# Mutating a minibinder against a Fructilactobacillus phage tail protein

The target was a phage tail protein from Fructilactobacillus, possibly a single domain of it. The binding site spanned the face of a helix and the strands beside it, and the binder was a helical miniprotein of 81 residues.

Target sequence: MPVVEAKQLIQSAKFDWIDNIYQTSNELSLKDKTGQTSAVLTEVESQPARIANNTFKGWTSTIEVQLFYKIFNPNQSFNLLQAEIQLAKLFIQNGWNVQRSEGHVNDPFTNQITKTFYFRKTIGGI

Starting binder: SLNNIKVIRDMALDYVREKLTDPEFRKKTGKSLDPKSFKKILKQVDKLAEDFYKEFVKGSKEAQKELKDFGKKLEEIIKSN

Predicted structure:
């Protein structure tokens, strides 16, 4: 449910720099897609939540969003920071918290630059 | 939340490190990763990230303008130190 909500959120934003959105349950190879930017979503945590002021709030869920950026042409530039803050802002404005943001690393199989976010949301309530 | 500010700050610092180690950027600007300059950059980035987050929580629909302003200010911080 939370991973589907996160996927729908990104789809609804219609970012011109994200070409594909996948869930890792489908185990997709990105080797032939290095000309496109892909977001890969994984549910990594779901647990009971307790909120201050004696309010019990259903569940806290954490979603991993891993960006695999297209391989850019030598003369092409793309503002990764602007794009990544744009994505984080989308999630924060829709009730998610940025749990963690990892630095850029290259994917060992495709040599694409990758960025990983962990977004957390408390869902439900008593 | 403090965690969101910390993440934005860390993203900005990662950008700074990446730019200051990029041969093209170093050649174009004359800037490099240097401990004394980086310490000054850290202070300015902390302030910028906090100020940016305050606008962020207001729920503005001006997302792209805010992002351009943030990136521009960050590059100005790099070039001025």
């Amino acid at each position: 449910m939370p991973v589907v909500e996160a996927k729908q959120l990104i789809q609804s934003a219609k970012f011109d720099w994200i070409d594909n959105i996948y869930q890792t349950s489908n185990e997709l190879s990105l080797k032939d897609k290095t000309g496109q930017t892909s977001a890969v979503l994984t549910e990594v945590e779901s647990q009971p939540a307790r909120i201050a002021n004696n309010t019990f709030k259903g569940w806290t869920s954490t979603i991993e969003v891993q960006l695999f950026y297209k391989i850019f042409n030598p003369n092409q530039s793309f503002n990764l920071l602007q794009a990544e803050i744009q994505l984080a802002k989308l999630f924060i404005q829709n009730g998610w918290n940025v749990q963690r943001s990892e630095g850029h690393v290259n994917d060992p199989f495709t040599n694409q630059i990758t960025k990983t976010f962990y977004f957390r949301k408390t869902i439900g309530g008593i | 939340s403090l965690n969101n500010i910390k993440v934005i700050r860390d993203m900005a610092l990662d950008y700074v490190r990446e730019k200051l180690t990029d041969p093209e950027f170093r050649k174009k600007t004359g800037k490099s990763l240097d401990p004394k300059s980086f310490k000054k950059i850290l202070k300015q980035v902390d302030k910028l990230a906090e100020d940016f987050y305050k606008e962020f929580v207001k729920g503005s629909k001006e997302a792209q303008k805010e992002l351009k302003d943030f990136g521009k200010k960050l590059e100005e911080i790099i070039k001025s130190n």

The target's helix presented L81, Q82, E84, I85, Q86, K89 and I92, with N97, V98, Q99, S101 and F117 on the strands and H104 in a loop. The binder met this surface with its first, third and fourth helices. All structures here were modeled, and the effects on binding are estimates that no experiment has tested. Each mutant was made from the working design, the best one so far, and compared with it.

Mutant 1 changed N to Q at position 3, in the binder's first helix, where the asparagine hydrogen-bonded to the backbone of target V98 and Q99. The predicted effect was positive, and this became the working design. Q3 gave up the bond to V98 but kept the one to Q99 and also packed against that residue. The extra methylene probably let the side chain lie along the strand while its amide still reached the backbone.

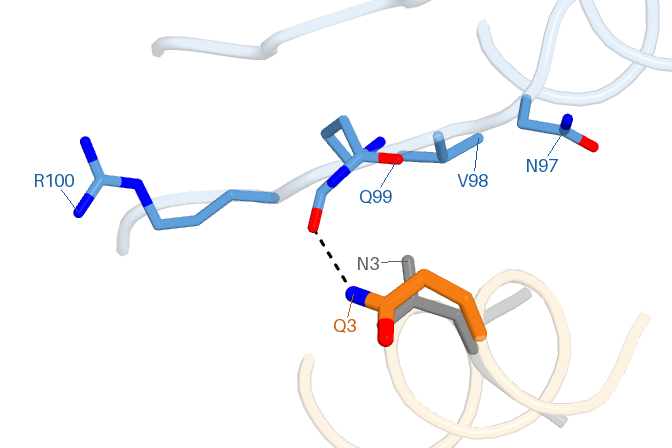
N to Q at position 3 beside target N97, V98, Q99 and R100, with the old side chain gray, the new one orange and target residues blue. In every panel, a dashed line is a polar contact in that particular model; a bond that most other predictions lack is treated as absent in the text.

Mutant 2 changed L to K at position 67, in the fourth helix. The leucine rested on target Q82, I85 and Q86. This mutant was predicted to bind more weakly and was dropped. K67 made no lasting contact with the target, likely because a charged side chain prefers water to the nonpolar surface around I85.

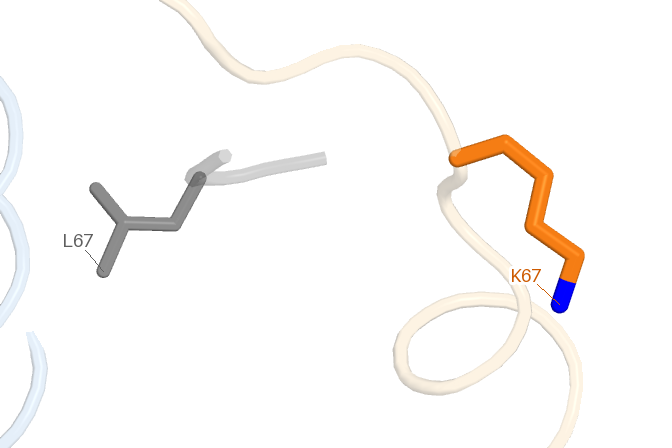
L to K at position 67, with the earlier binder overlaid on the new pose.

Mutant 3 changed E to R at position 18, a first-helix residue that hydrogen-bonded to target H104 and packed against it. The mutation was expected to hurt and was not kept. R18 retained the packing but lost the bond. Binder D14 bonded to H104 instead and E66 formed a salt bridge with target K89, while several nonpolar contacts disappeared. A carboxylate, which can accept a hydrogen bond, seemed the better partner for this histidine.

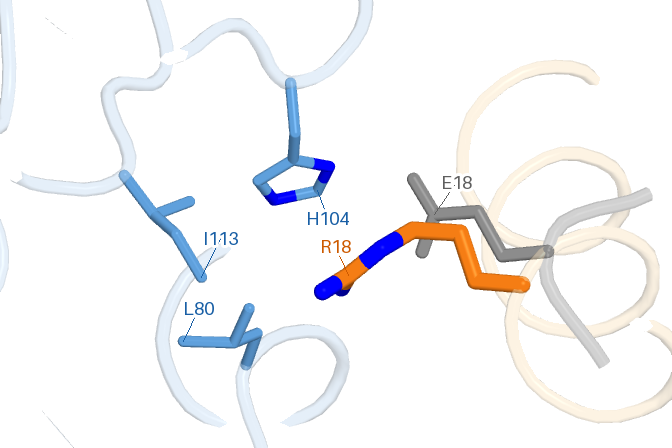
E to R at position 18, with target L80, H104 and I113.

Mutant 4 changed L to Q at position 74, where the fourth helix only grazed target L81. The predicted effect was negative, so the leucine stayed. Q74 had no steady target contact, and the binder adopted a different pose. The leucine may have supported the binder's own helical packing in a way that a polar side chain could not.

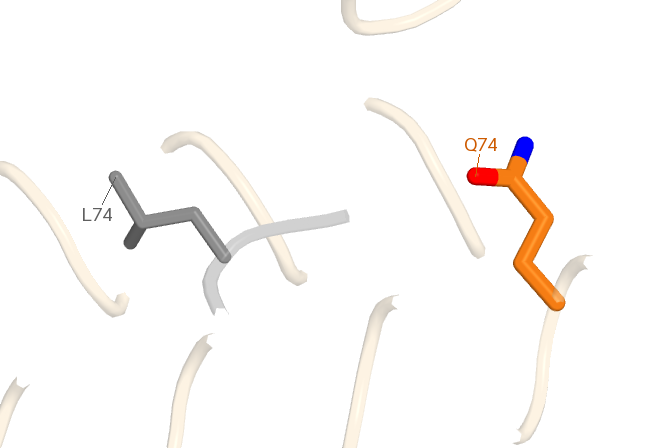
L to Q at position 74, with the earlier binder overlaid on the new pose.

Mutant 5 changed F to M at position 56, in the third helix. The ring lay against target I85, K89 and I92. Predicted binding was about the same, and the working design kept its phenylalanine. M56 lost I85, held K89 and I92, and reached Q93 through both packing and a backbone hydrogen bond. Binder F70 also left target L81. A flexible nonpolar chain apparently traded contacts here at little net cost.

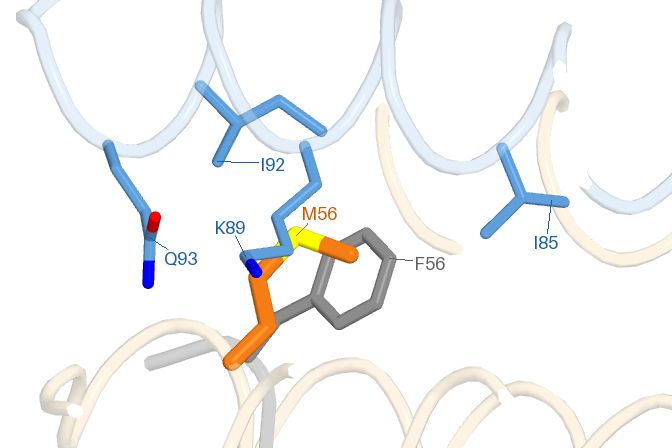
F to M at position 56, with target I85, K89, I92 and Q93.

Mutant 6 changed L to W at position 74, replacing the leucine that brushed target L81. The predicted effect was neutral, and the mutation was not adopted. W74 found no lasting target contact, and the pose shifted. Binder F25 and K28 engaged target H104, N106 and N111, while F52 and F56 slipped off I85 and F56 also left K89. These changes may have offset each other. Together with the glutamine result, this suggested a preference for nonpolar bulk at position 74.

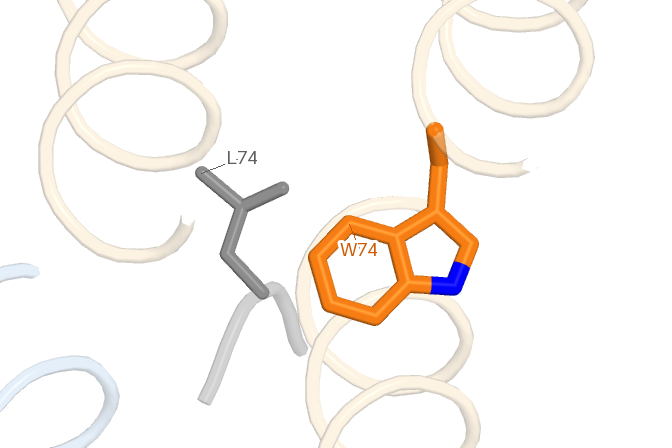
L to W at position 74, with the earlier binder overlaid on the new pose.

Mutant 7 changed M to L at position 11. From the first helix, the methionine reached between the target's helix and strands to touch E84, I85, S101 and F117. Weaker binding was predicted, and the methionine was retained. L11 kept these contacts except S101, and binder F56 lost target I85. A new salt bridge from binder D14 to target K115 did not compensate. The shorter, branched leucine probably filled the space less well.

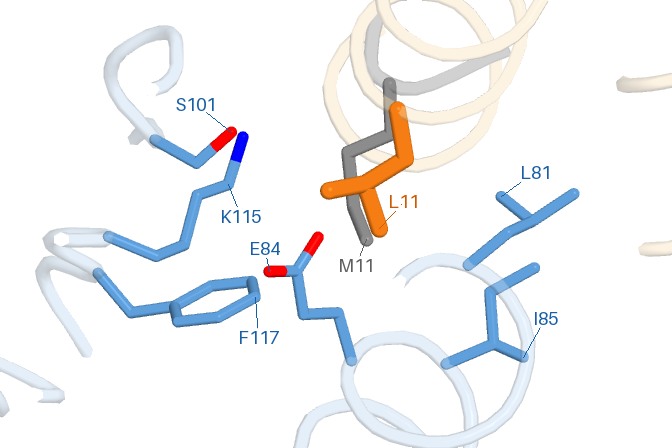
M to L at position 11, with target L81, E84, I85, S101, K115 and F117.

Mutant 8 changed N to M at position 4. This first-helix asparagine packed on target I92 and hydrogen-bonded to N97 and the V98 backbone. The substitution was expected to hurt and was discarded. M4 lay against K89 in a shifted pose, and binder Q3 abandoned its bond to Q99 for I92 and N97. Methionine could not reproduce the amide's hydrogen bonds, which had likely held the helix in register with the strand.

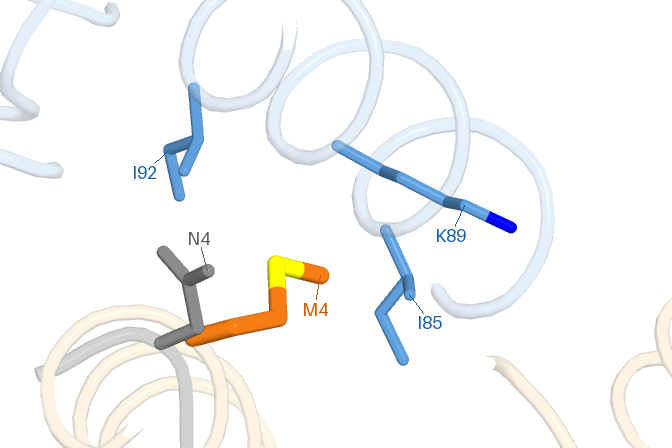
N to M at position 4, with target I85, K89 and I92 and the earlier binder overlaid on the new pose.

Mutant 9 changed G to F at position 59, in the loop after the third helix, where the glycine lightly touched target Q93. The predicted effect was strongly negative, and the glycine stayed. No reliable bound pose emerged, so no new contacts could be assigned. The ring may have crowded the target, or the turn may have needed backbone angles that glycine adopts most easily.

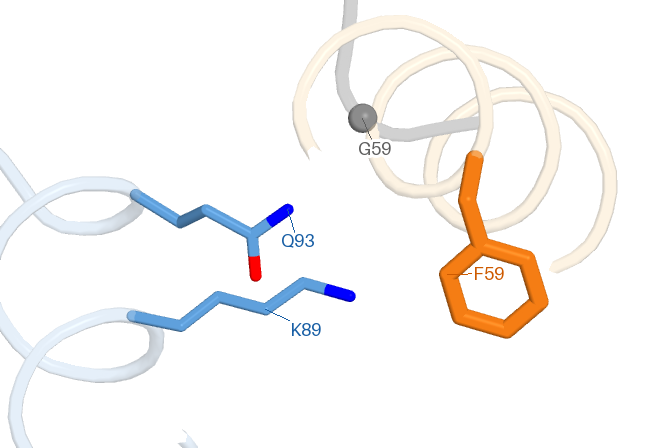
G to F at position 59, overlaid on the earlier pose, with target K89 and Q93.

Mutant 10 changed Y to P at position 15, a first-helix tyrosine resting on target L81. This mutant was predicted to bind far more weakly and was rejected. Its placement on the target was too uncertain to interpret. Proline removed the aromatic surface and, lacking a backbone NH, probably also disrupted the helix that carried much of the interface.

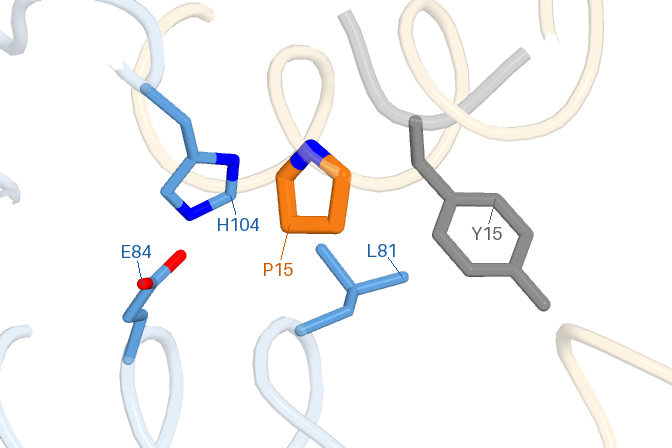
Y to P at position 15, overlaid on the earlier pose, with target L81, E84 and H104.

Mutant 11 changed G to P at position 71, a fourth-helix site with no steady target contact. The mutation was expected to help and joined Q3 in the working design. P71 packed against target N79 and Q82. Binder M11 gained L81 and the K68 backbone bonded to Q82, although E18 stopped packing on H104. Proline often strains a helix, but here its ring plausibly filled a gap left by glycine and restricted a flexible stretch of backbone.

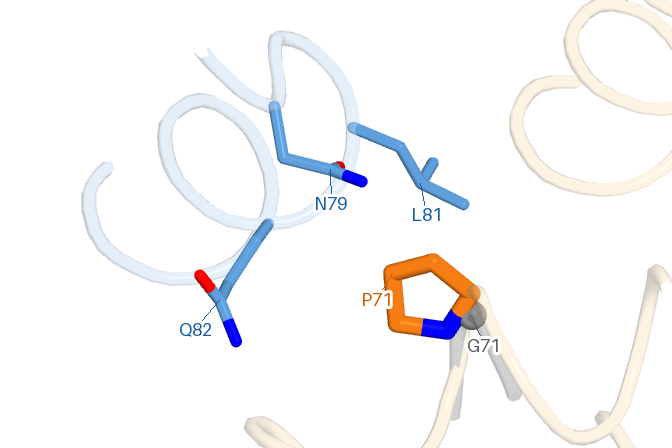
G to P at position 71, with target N79, L81 and Q82.

Mutant 12 changed F to L at position 52, where a third-helix ring packed on target I85. Much weaker binding was predicted, so the phenylalanine remained. L52 hardly reached I85, and the contacts from binder M11 to L81 and from K68 to Q82 were lost. Leucine was probably too small both to cover I85 and to brace the neighboring binder helices.

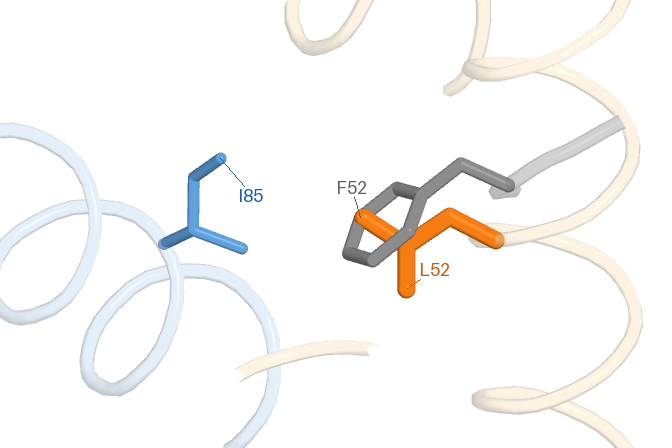
F to L at position 52, with target I85.

Mutant 13 changed F to W at position 70. This fourth-helix phenylalanine lay across target L81 and I85. The predicted effect was negative, and the mutant was set aside. W70 touched the same residues and the binder's K68 backbone gained a bond to N79, but binder Q3, M11 and F56 lost packing on Q99, L81 and I85, respectively. The larger ring may have displaced its neighbors from an already filled patch.

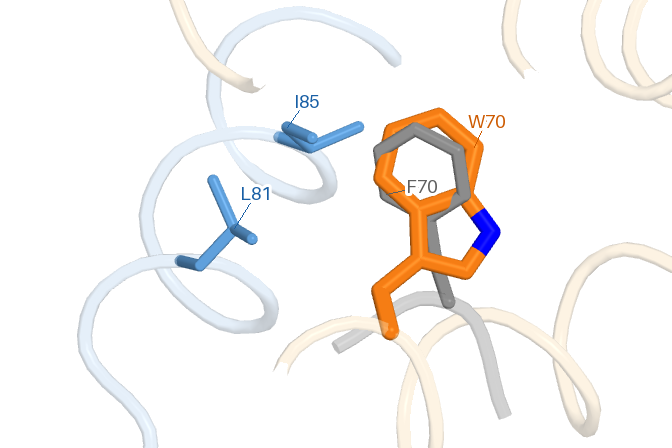
F to W at position 70, with target L81 and I85.

Mutant 14 changed A to L at position 12, in the first helix, where the alanine skimmed target L81. The mutation was expected neither to help nor to hurt and was not carried forward. L12 packed on L81 and binder E18 regained packing on H104, but Q3, M11 and F56 lost the same contacts as in mutant 13. The added bulk seemed to redistribute packing without improving it.

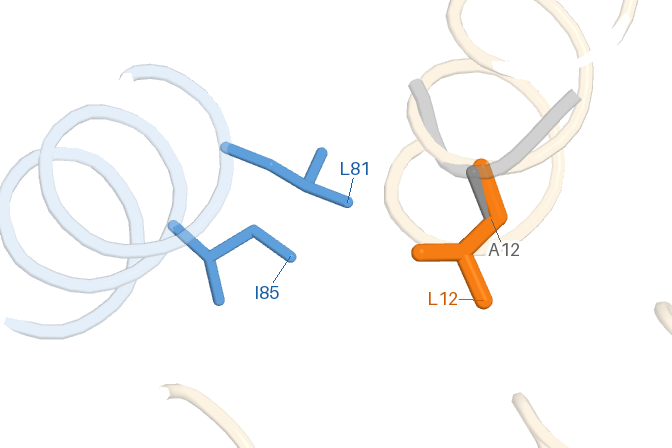
A to L at position 12, with target L81 and I85.

Mutant 15 changed Q to T at position 3, replacing the glutamine that packed on target Q99 and bonded to its backbone. The mutant was predicted to bind more weakly, and Q3 was kept. T3 preserved the packing without the hydrogen bond, and the bond from binder K68 to target Q82 also vanished. Threonine's hydroxyl was probably too close to the binder's helix to reach the strand backbone.

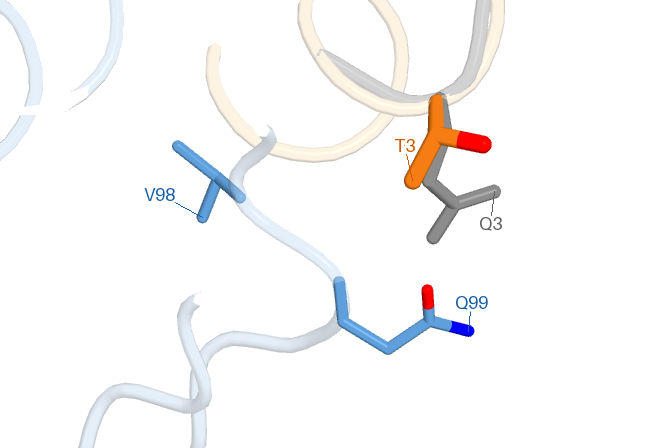
Q to T at position 3, with target V98 and Q99.

Mutant 16 changed F to Y at position 52, adding a hydroxyl to the ring that sat on target I85. This was expected to hurt, and the working design was unchanged. Y52 had no stable target contact, though binder V7 picked up target S101. The hydroxyl may have been hard to bury there. Given the leucine result, the position appeared to need both the size and the nonpolar character of phenylalanine.

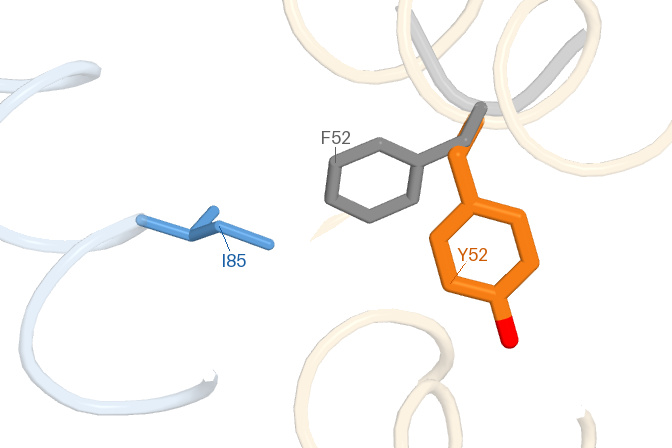
F to Y at position 52, with target I85.

Mutant 17 changed K to E at position 58, at the end of the third helix, where the lysine made no lasting target contact. It was predicted to bind more tightly and became the working design. E58 itself only grazed target Q93. Nearby, the binder's F56 backbone bonded to K89, V57 packed on K89, and the G59 backbone bonded to Q93. Reversing the charge may have eased repulsion from K89 and let this segment settle closer, although no salt bridge from E58 appeared.

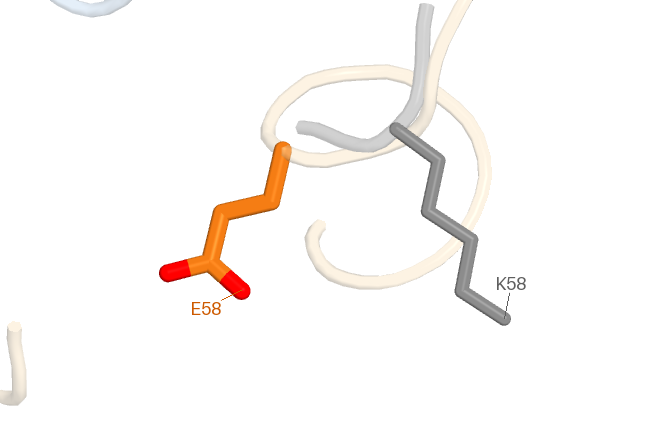
K to E at position 58, with the earlier binder overlaid on the new pose.

The best design carried N to Q at position 3, K to E at position 58 and G to P at position 71. It was predicted to bind far more tightly than the starting binder, with a confidently modeled interface.

Final binder: SLQNIKVIRDMALDYVREKLTDPEFRKKTGKSLDPKSFKKILKQVDKLAEDFYKEFVEGSKEAQKELKDFPKKLEEIIKSN

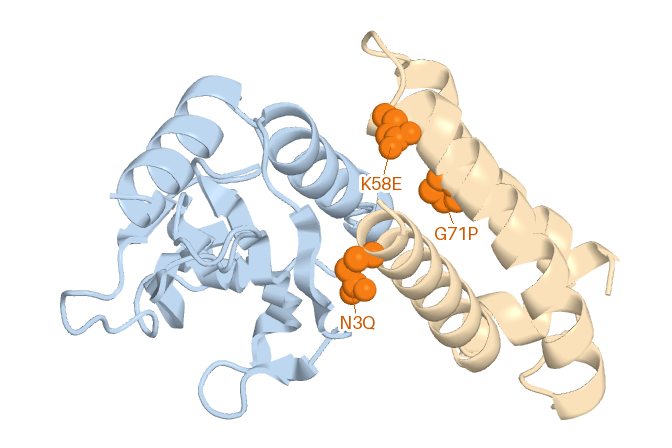
The final complex, with the target pale blue, the binder pale orange and the side chains that differ from the start as orange spheres.

Overall, the predictions favored closely fitted nonpolar cover over target L81 and I85, supplied by binder M11, Y15, F52, L67 and F70. They preferred unbranched methionine at 11 and phenylalanine at 52 and 70, while 56 accepted phenylalanine or methionine. Around this center, they favored amides at binder positions 3 and 4 for the target's N97 to Q99 strand, and glutamate at 18 for H104. Proline at 71 suited target N79 and Q82, while glutamate at 58 and glycine at 59 suited the turn beside K89 and Q93.

The predictions argued against charged or polar replacements at binder positions 52, 67 and 74, a smaller side chain at 52, a larger ring at 70, bulk at 59, proline at 15, and the loss of side-chain hydrogen bonds at 3, 4 or 18. Extra nonpolar bulk at 12 or 74 offered no expected gain.